A protein surface that mixes charged and greasy side chains poses a double problem: a binder has to cover the hydrocarbon while leaving each charge either a partner or access to water. The target here, a dynein light chain from Paragonimus, presents such a surface, and the binder is a nanobody. All structures and binding effects below are model predictions, and experiments might show otherwise.

Target sequence: MSTELNALEKGSIVIRHLDLSEEMKMDAIKFSEEALQCKMAPKTMSFHIKQEFERKYGPVWHCVVGKNFASYVTHEAEHFIHFLLGDLGIILYKCGESSMRKTGDQVPEDYI

Starting nanobody: QVQLVESGGGLVQAGDSLRLSCAASGRTSGIYVMGWFRQAPGKERERVASIGVLLGNKDYADSVKGRFTISRDNAKRTLYLQMNTLKPEDTAVYYCAAADTGKQIYWGQGTQVTVSS

The two are predicted to dock like this:
């Protein structure tokens, strides 16, 4: 692993797959940069990003951070991003029991 | 393979401005980040600035923040470094660099910048 390659990649962002609103995209980047500035390890970064998204947008979010991984996940429509931040790959997506509902079939408010 | 050729170096006075250019040729597909490094005599080569290809996001070494600006012209396949308020400590050989998705880093030949007091 080249020290110069790591330095060159610092702060760079490459979007691989975007299925988020512009606001959510900018937040994903912001929280990831915060984690890196605080020198969090990848495990701690994934927790930070997930927690900040759940605080702002509600549950259930999942985040994976690493340098060499493959993934195949199910996610809610319009709730997925895959990007590179320097040499780190990041995926962030929403999926939970509520995500199993069909679009437009929201539980009526008075049913809960 | 991508080939990188720097230009625009020279001898200038402290306080002057200088603009470096880096022409990219050959295979540029897969390049996701570009940047400038510099190496002063007796020192390790250090990153000066970088720019992401997709979003244009930029990052700078603390020593050059507010004085240097990195930019890229996609149509011309050219990377720039605008250096303002130059100081003698900016004297170095400046290198253009690019990285591809295969984690290969490519270097130019370097261009000398000398700042006299």
């Amino acid at each position: 692993m080249s020290t110069e390659l790591n330095a060159l990649e610092k702060g760079s962002i490459v979007i691989r797959h975007l299925d988020l609103s512009e606001e959510m995209k900018m937040d994903a980047i912001k929280f990831s940069e915060e984690a890196l500035q605080c020198k969090m390890a990848p495990k701690t970064m994934s927790f930070h990003i997930k927690q900040e998204f759940e605080r702002k947008y509600g549950p259930v979010w999942h985040c994976v951070v690493g340098k060499n991984f493959a993934s195949y996940v199910t996610h809610e429509a319009e709730h997925f991003i895959h990007f590179l931040l320097g040499d780190l790959g990041i995926i962030l997506y929403k999926c939970g029991e509520s995500s199993m509902r069909k679009t437009g079939d929201q539980v009526p408010e008075d049913y809960i | 393979q991508v080939q990188l050729v720097e230009s625009g170096g020279g001898l200038v006075q402290a306080g002057d401005s200088l603009r470096l250019s880096c022409a990219a040729s050959g295979r540029t597909s897969g390049i996701y980040v570009m940047g400038w490094f510099r190496q002063a005599p007796g020192k390790e080569r250090e990153r000066v600035a970088s720019i992401g290809v997709l979003l244009g996001n930029k990052d700078y070494a603390d020593s050059v923040k507010g004085r240097f600006t990195i930019s890229r012209d996609n149509a011309k396949r050219t990377l720039y470094l605008q250096m303002n308020t130059l100081k003698p400590e900016d004297t170095a050989v400046y290198y253009c660099a690019a990285a591809d998705t295969g984690k290969q880093i490519y270097w130019g030949q370097g261009t000398q910048v000398t700042v006299s007091s």

Numbering runs sequentially along each chain, with no antibody scheme, and residues belong to the binder unless marked as the target's. A script chooses the changes, and each variant is built on the incumbent, the best design so far.

The first variant, G52S+A98P+A99S, alters small residues in CDR2 and CDR3. The starting design has no reliable placement on the target, so what its residues touch is unknown. The combination is likely a setback. The variant cannot be placed reliably either, and no contact explains the loss.

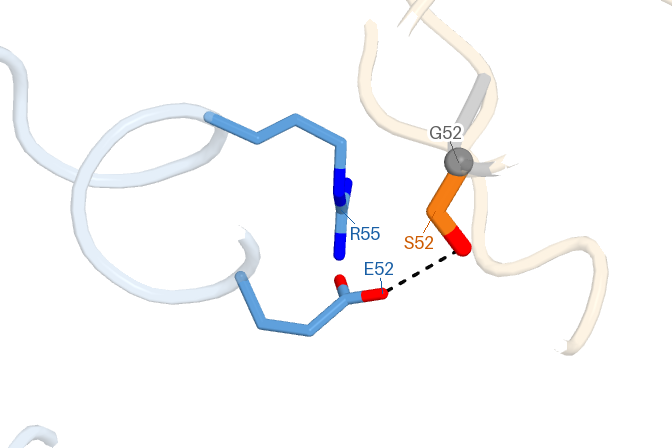
G52S near target E52 and R55, with the old side chain in gray, the new one in orange and target residues in blue. Dashes in these pictures mark polar contacts in a single prediction; only those that persist from model to model count as bonds in the text.

D59Y+A97I puts an aromatic ring in CDR2 and a branched side chain at the base of CDR3. Binding is expected to decrease relative to the incumbent. The binding geometry stays uncertain, leaving the cause open.

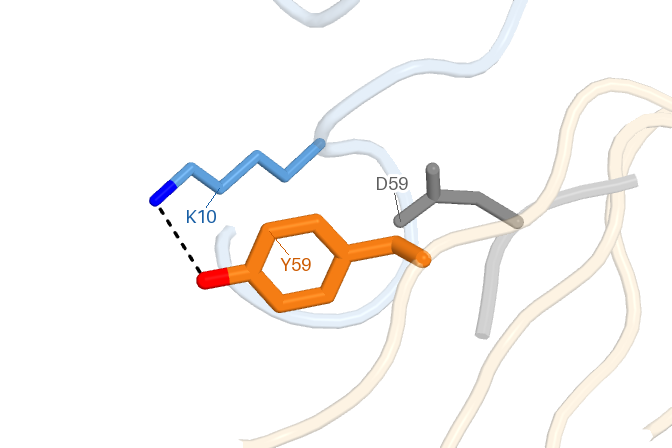
D59Y beside target K10.

Y32R+K103R installs arginines in CDR1 and CDR3. Predicted affinity is about level, and the starting design stays. R32 lies against target E9 and V14, while R103 rests on target L5 and hydrogen-bonds to target N6. Both form salt bridges with target E9, which may only repay the cost of pulling these charges out of water.

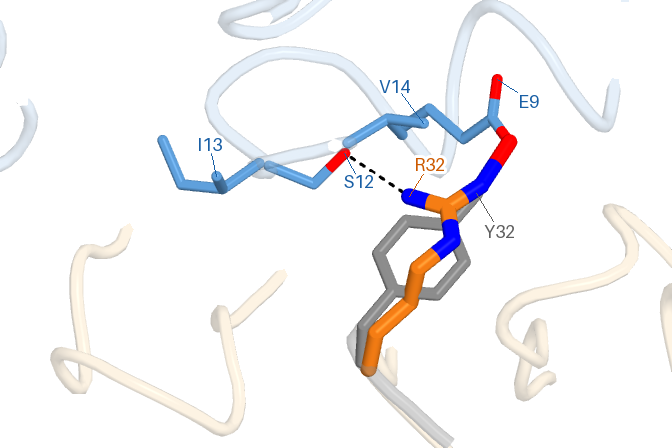
Y32R with target E9, S12, I13 and V14.

G52N+A97N+I105R makes one CDR2 position and two CDR3 positions more polar. Its computed binding is judged worse than the incumbent's. With no dependable picture of the complex, the loss cannot be traced to any one change.

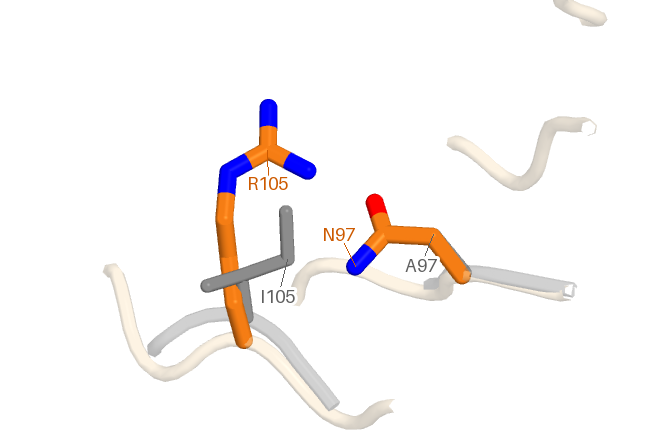
I105R and A97N, with no target residue near enough to draw.

V33N+A97F trades a CDR1 valine for an amide and a CDR3 alanine for a ring. The model suggests that the pair loosens binding. It settles on no clear arrangement that would show why.

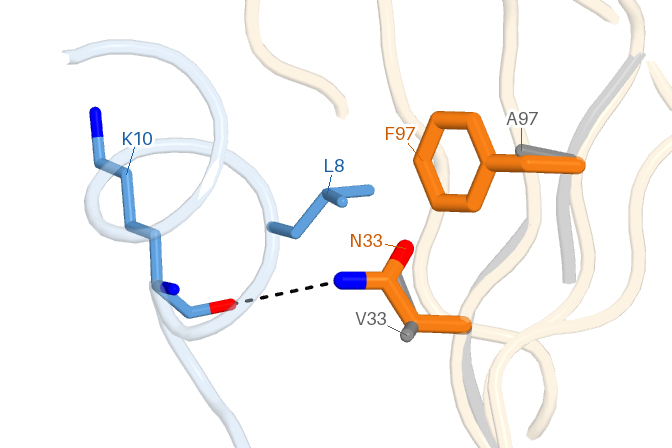
V33N and A97F with target L8 and K10.

L54F+K103Y brings aromatic side chains into CDR2 and CDR3. The prediction is essentially unchanged binding, and the pair is not kept. Extra ring surface at these positions seems insufficient to seat the nanobody, whose placement remains unclear.

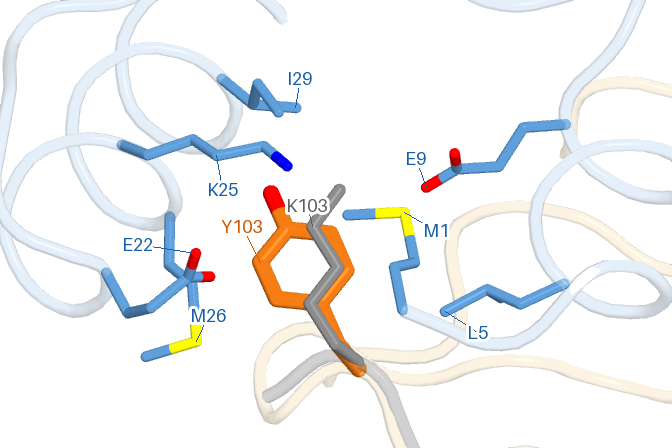
K103Y among target L5, E9, E22, M26 and I29.

M34W+G35F+L54M enlarges two adjacent CDR1 residues and swaps a CDR2 leucine for methionine. This is likely a setback. There are no trustworthy contacts to consult, though positions 34 and 35 usually sit tight against the nanobody's own fold, where large rings could cause crowding.

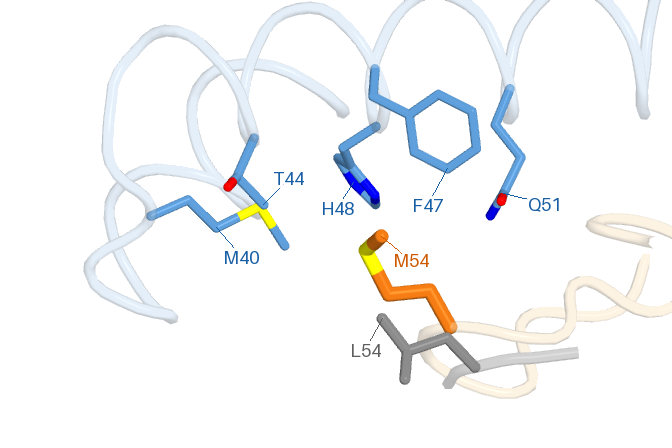
L54M near target M40, T44, F47, H48 and Q51.

N57D+A98G adds a negative charge to CDR2 and removes a methyl group from CDR3. Binding is expected to fall below the incumbent's. The complex is again too uncertain to supply a reason.

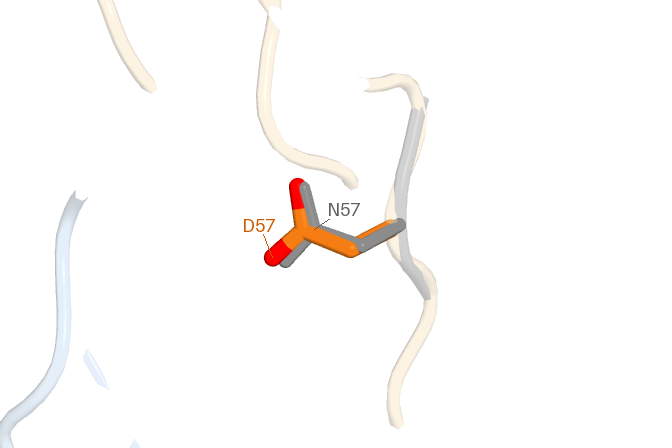
N57D, with no target residue within drawing range.

T101Y+I105L changes two CDR3 residues of unknown contacts, a threonine to a phenol and an isoleucine to its isomer. Predicted affinity rises sharply, and this variant becomes the incumbent. The nanobody now takes a defined position on the target's helices. Y101 lies on target I29, K30 and E33 and hydrogen-bonds to that glutamate, while L105 rests against target E4. Tyrosine plausibly suits this mixed patch because its ring covers hydrocarbon while its hydroxyl partners a carboxylate. Leucine, branching farther from the backbone, may fit more easily than isoleucine. The two changes arrive together, so they share the credit.

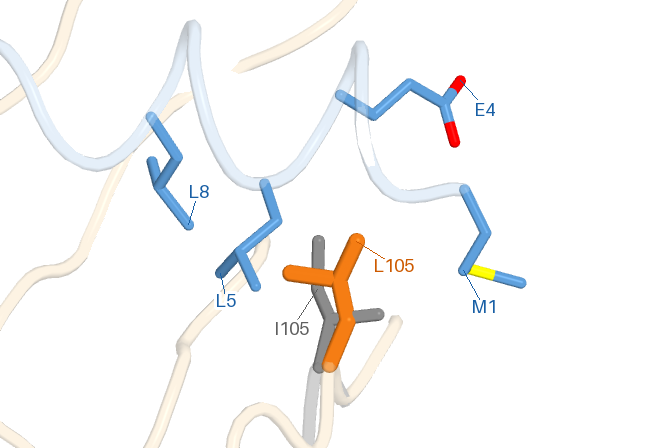
I105L with target M1, E4, L5 and L8.

Y32R+D100N+G102S replaces a tyrosine that hydrogen-bonds to target E9 and lies against target E9, S12, M26 and I29. D100 only grazes target M26, and G102 has no lasting partner. Computed binding is judged worse. R32 forms a salt bridge with target E9 and still meets target M26, but gives up target S12 and I29. V33 also loses contact with target E9, and neither N100 nor S102 engages steadily. The charge pair may be poor compensation for the ring's broader fit.

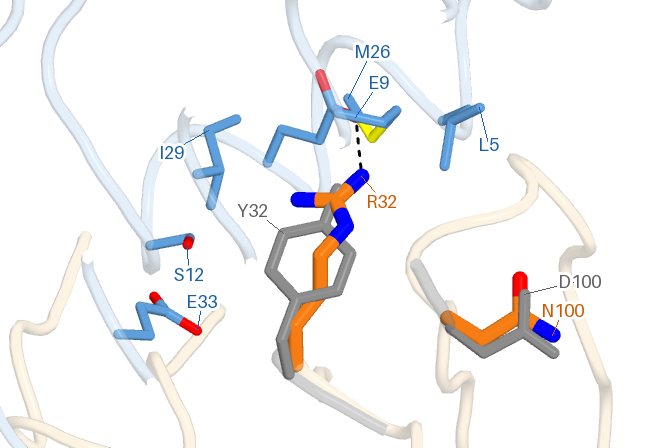
Y32R and D100N with target E9, S12, M26 and I29.

G52M+L105R alters a CDR2 glycine whose backbone hydrogen-bonds to that of target G11, along with the leucine on target E4. The model suggests much looser binding, and the defined placement disappears. A side chain at 52 could push the two backbones apart. Arginine might seem a natural partner for target E4, but its own effect cannot be separated here.

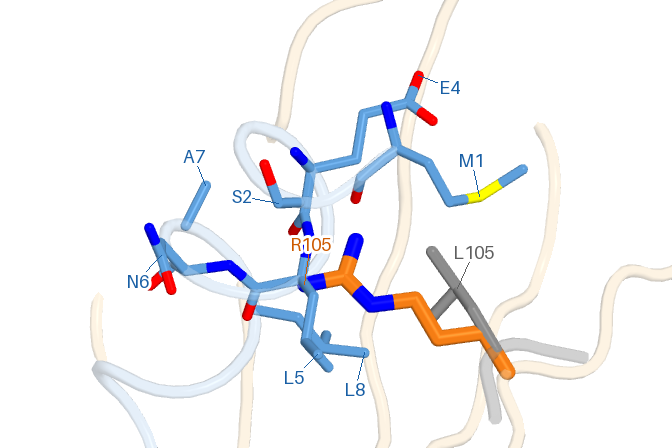
L105R overlaid near target M1, E4, L5 and L8.

Y101L+L105H replaces the tyrosine on target I29, K30 and E33 and the leucine on target E4. The prediction is greatly weakened binding, with no reliable docking. Leucine cannot supply the hydrogen bond to target E33, and histidine is more polar and differently shaped than the leucine it replaces. Either could contribute.

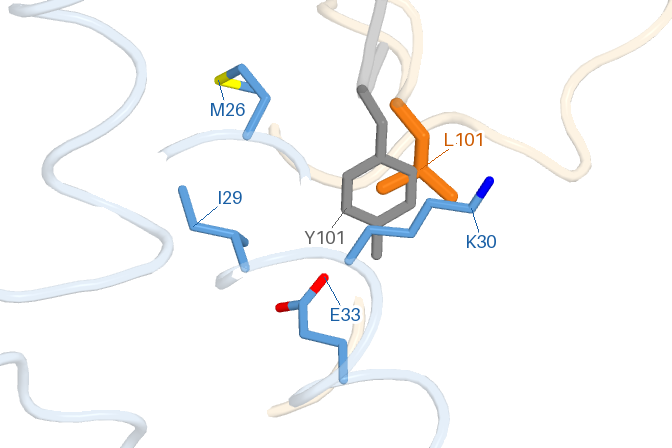
Y101L overlaid near target M26, I29, K30 and E33.

K58T+G102S+K103R changes two residues with no persistent target contact, in CDR2 and CDR3, and a CDR3 lysine lying on target L5, E22 and M26. It is likely an improvement, and all three changes pass into the new incumbent. R103 touches the same residues as the lysine, while T58 and S102 still find no steady partner, so the contacts do not explain the gain. The flat guanidinium group may cover the patch better, or serine may restrain the loop. G102S and K103R have each appeared in a variant that brought no gain, so neither can be assumed to help alone.

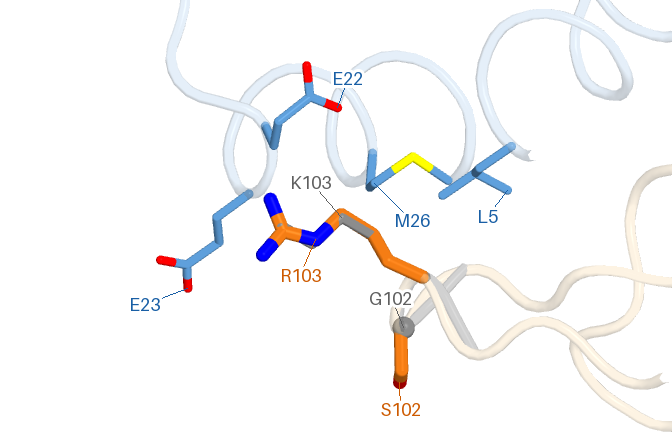
K103R and G102S with target L5, E22, E23 and M26.

Y32K+L55E puts charges in place of the tyrosine spanning target E9, S12, M26 and I29 and a CDR2 leucine touching target L36 and L85. Binding is expected to drop steeply, and the model no longer places the nanobody with confidence. A carboxylate between two leucines would probably be costly to bury, and lysine lacks the flat face of tyrosine.

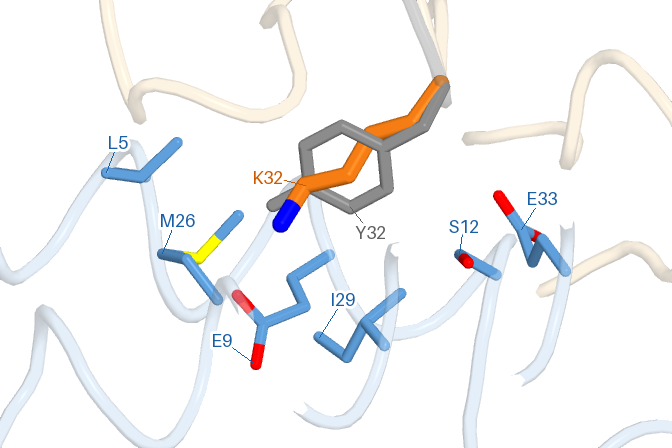
Y32K overlaid near target E9, S12, M26 and I29.

Y101T+L105I restores the starting residues where the tyrosine covers target I29 and K30 and bonds to target E33, and the leucine meets target E4. Predicted affinity is far lower. The nanobody shifts, leaving T101 just brushing target D87 and I105 on target L8. Y32 leaves target M26 and I29, and S50 loses its hydrogen bond to the backbone of target A7. New polar links, from N57 to the backbone of target G11 and from R103 to target N6 and E9, apparently do not compensate. This supports the idea that Y101 and L105, as a pair, hold the wider interface in register.

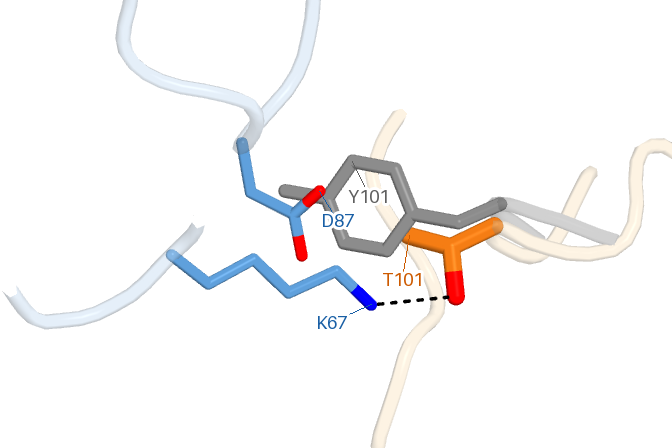
Y101T near target K67 and D87.

M34Y+S50R+I51G replaces a CDR2 serine that sits against target L8 and hydrogen-bonds to the backbone of target A7 and L8. M34 and I51 only skim target L8 and G11, respectively. Computed binding is judged much worse, and no clear complex forms. Arginine is probably too long for the serine's place, and the other two changes may disturb the nanobody's core.

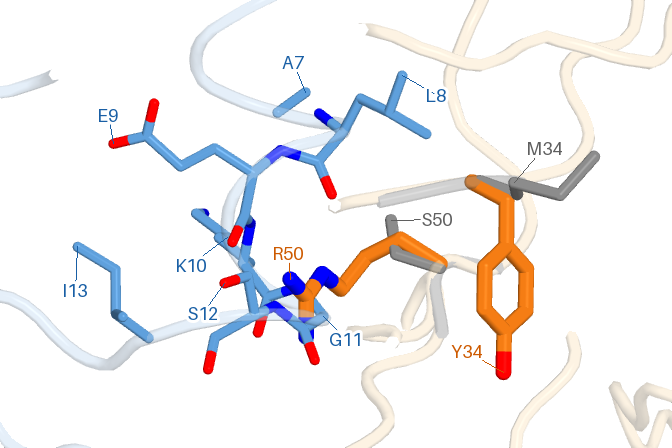
S50R and M34Y overlaid near target A7, L8, E9 and G11.

Y32M+V33I changes neighbors in CDR1: the tyrosine bonded to target E9, and a valine nestled against target L8, E9, G11 and S12. The model suggests that binding loosens greatly, and the placement becomes uncertain. Methionine offers neither ring nor hydroxyl, and isoleucine's extra carbon may overfill a close fit. Hydrophobicity alone seems inadequate here.

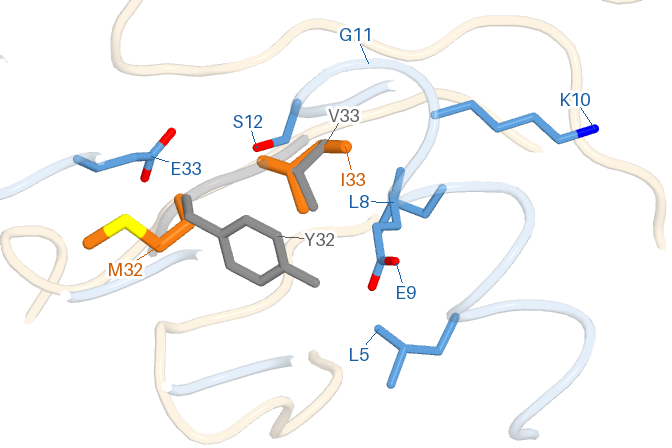
Y32M and V33I overlaid near target L8, E9, G11 and S12.

Y32R+N57D replaces the same tyrosine and a CDR2 asparagine in glancing contact with target G11 and G86. The prediction is weakened binding. R32 again pairs with target E9 and touches target M26, missing target S12 and I29. D57 meets target S12, F37 reaches target A7, and R103 gains a hydrogen bond to target N6 and a salt bridge to target E9. However, V33 comes away from target E9, G11 and S12. As in the other arginine variant on this interface, added charge pairing appears not to make up for looser CDR1 packing.

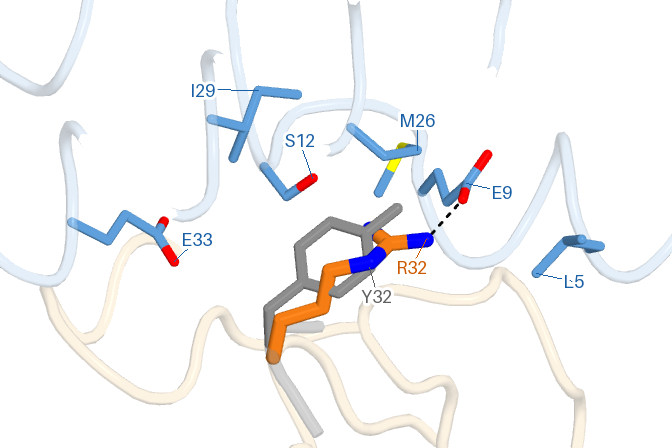
Y32R with target L5, E9, S12, M26 and I29.

L55F+D100T+L105V alters the leucine on target L36 and L85, the aspartate at the edge of target M26, and the leucine on target E4. It is likely a setback. F55 keeps target L36 but trades target L85 for target E33 and Q37, and V105 moves to target M1 and L5. T100 stays marginal. L54 also loses target L36, and V33 loses target S12. The larger ring may displace its neighbor, while valine may be too short to stand in for leucine.

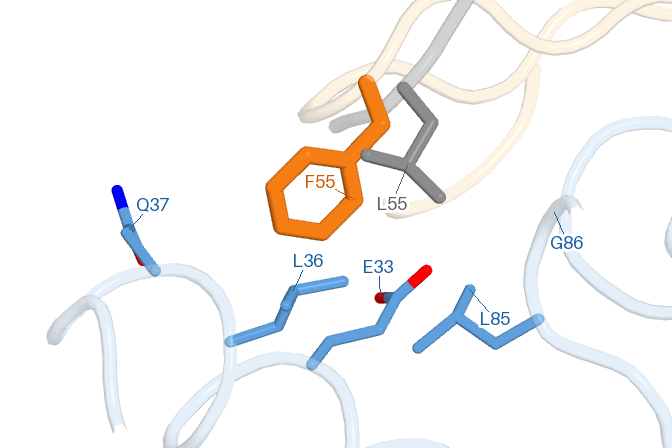
L55F with target E33, L36, Q37, L85 and G86.

The best design overall carries K58T+T101Y+G102S+K103R+I105L. It is predicted to bind far better than the start, through a confidently modeled interface.

Final nanobody: QVQLVESGGGLVQAGDSLRLSCAASGRTSGIYVMGWFRQAPGKERERVASIGVLLGNTDYADSVKGRFTISRDNAKRTLYLQMNTLKPEDTAVYYCAAADYSRQLYWGQGTQVTVSS

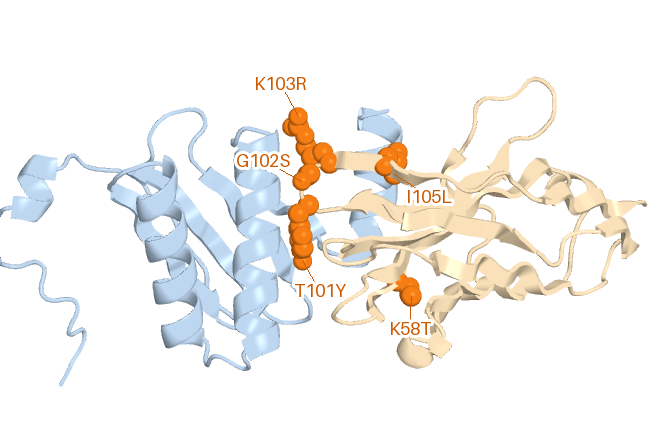
The final complex, with the target in pale blue, the binder in pale orange and side chains that differ from the start as orange spheres.

For this target, the predictions favor tyrosines where a glutamate borders hydrocarbon. Y32 bonds to target E9 while covering target M26 and I29, and Y101 bonds to target E33 while covering target I29 and K30. In CDR3 they also favor leucine at 105, against target E4, and arginine at 103, across target L5, E22 and M26, the latter in company with T58 and S102.

Along target A7 to S12, the favored residues are small: V33 for close packing, S50 for hydrogen bonds to the backbone, and G52 for a direct backbone approach. L54 and L55 supply aliphatic cover around target L36. The framework takes part too, with F37 and W107 against target E4, R45 forming a salt bridge to it, and R47 on target A7. Target K10 touches D59 but also lies near the like charge of R47, a position left untested.

The predictions argue against bulk at 33, 50 and 52, a charge or a ring at 55, and giving up either tyrosine or L105, even where a salt bridge is gained. Every variant combines changes, so these preferences for single positions remain inferences.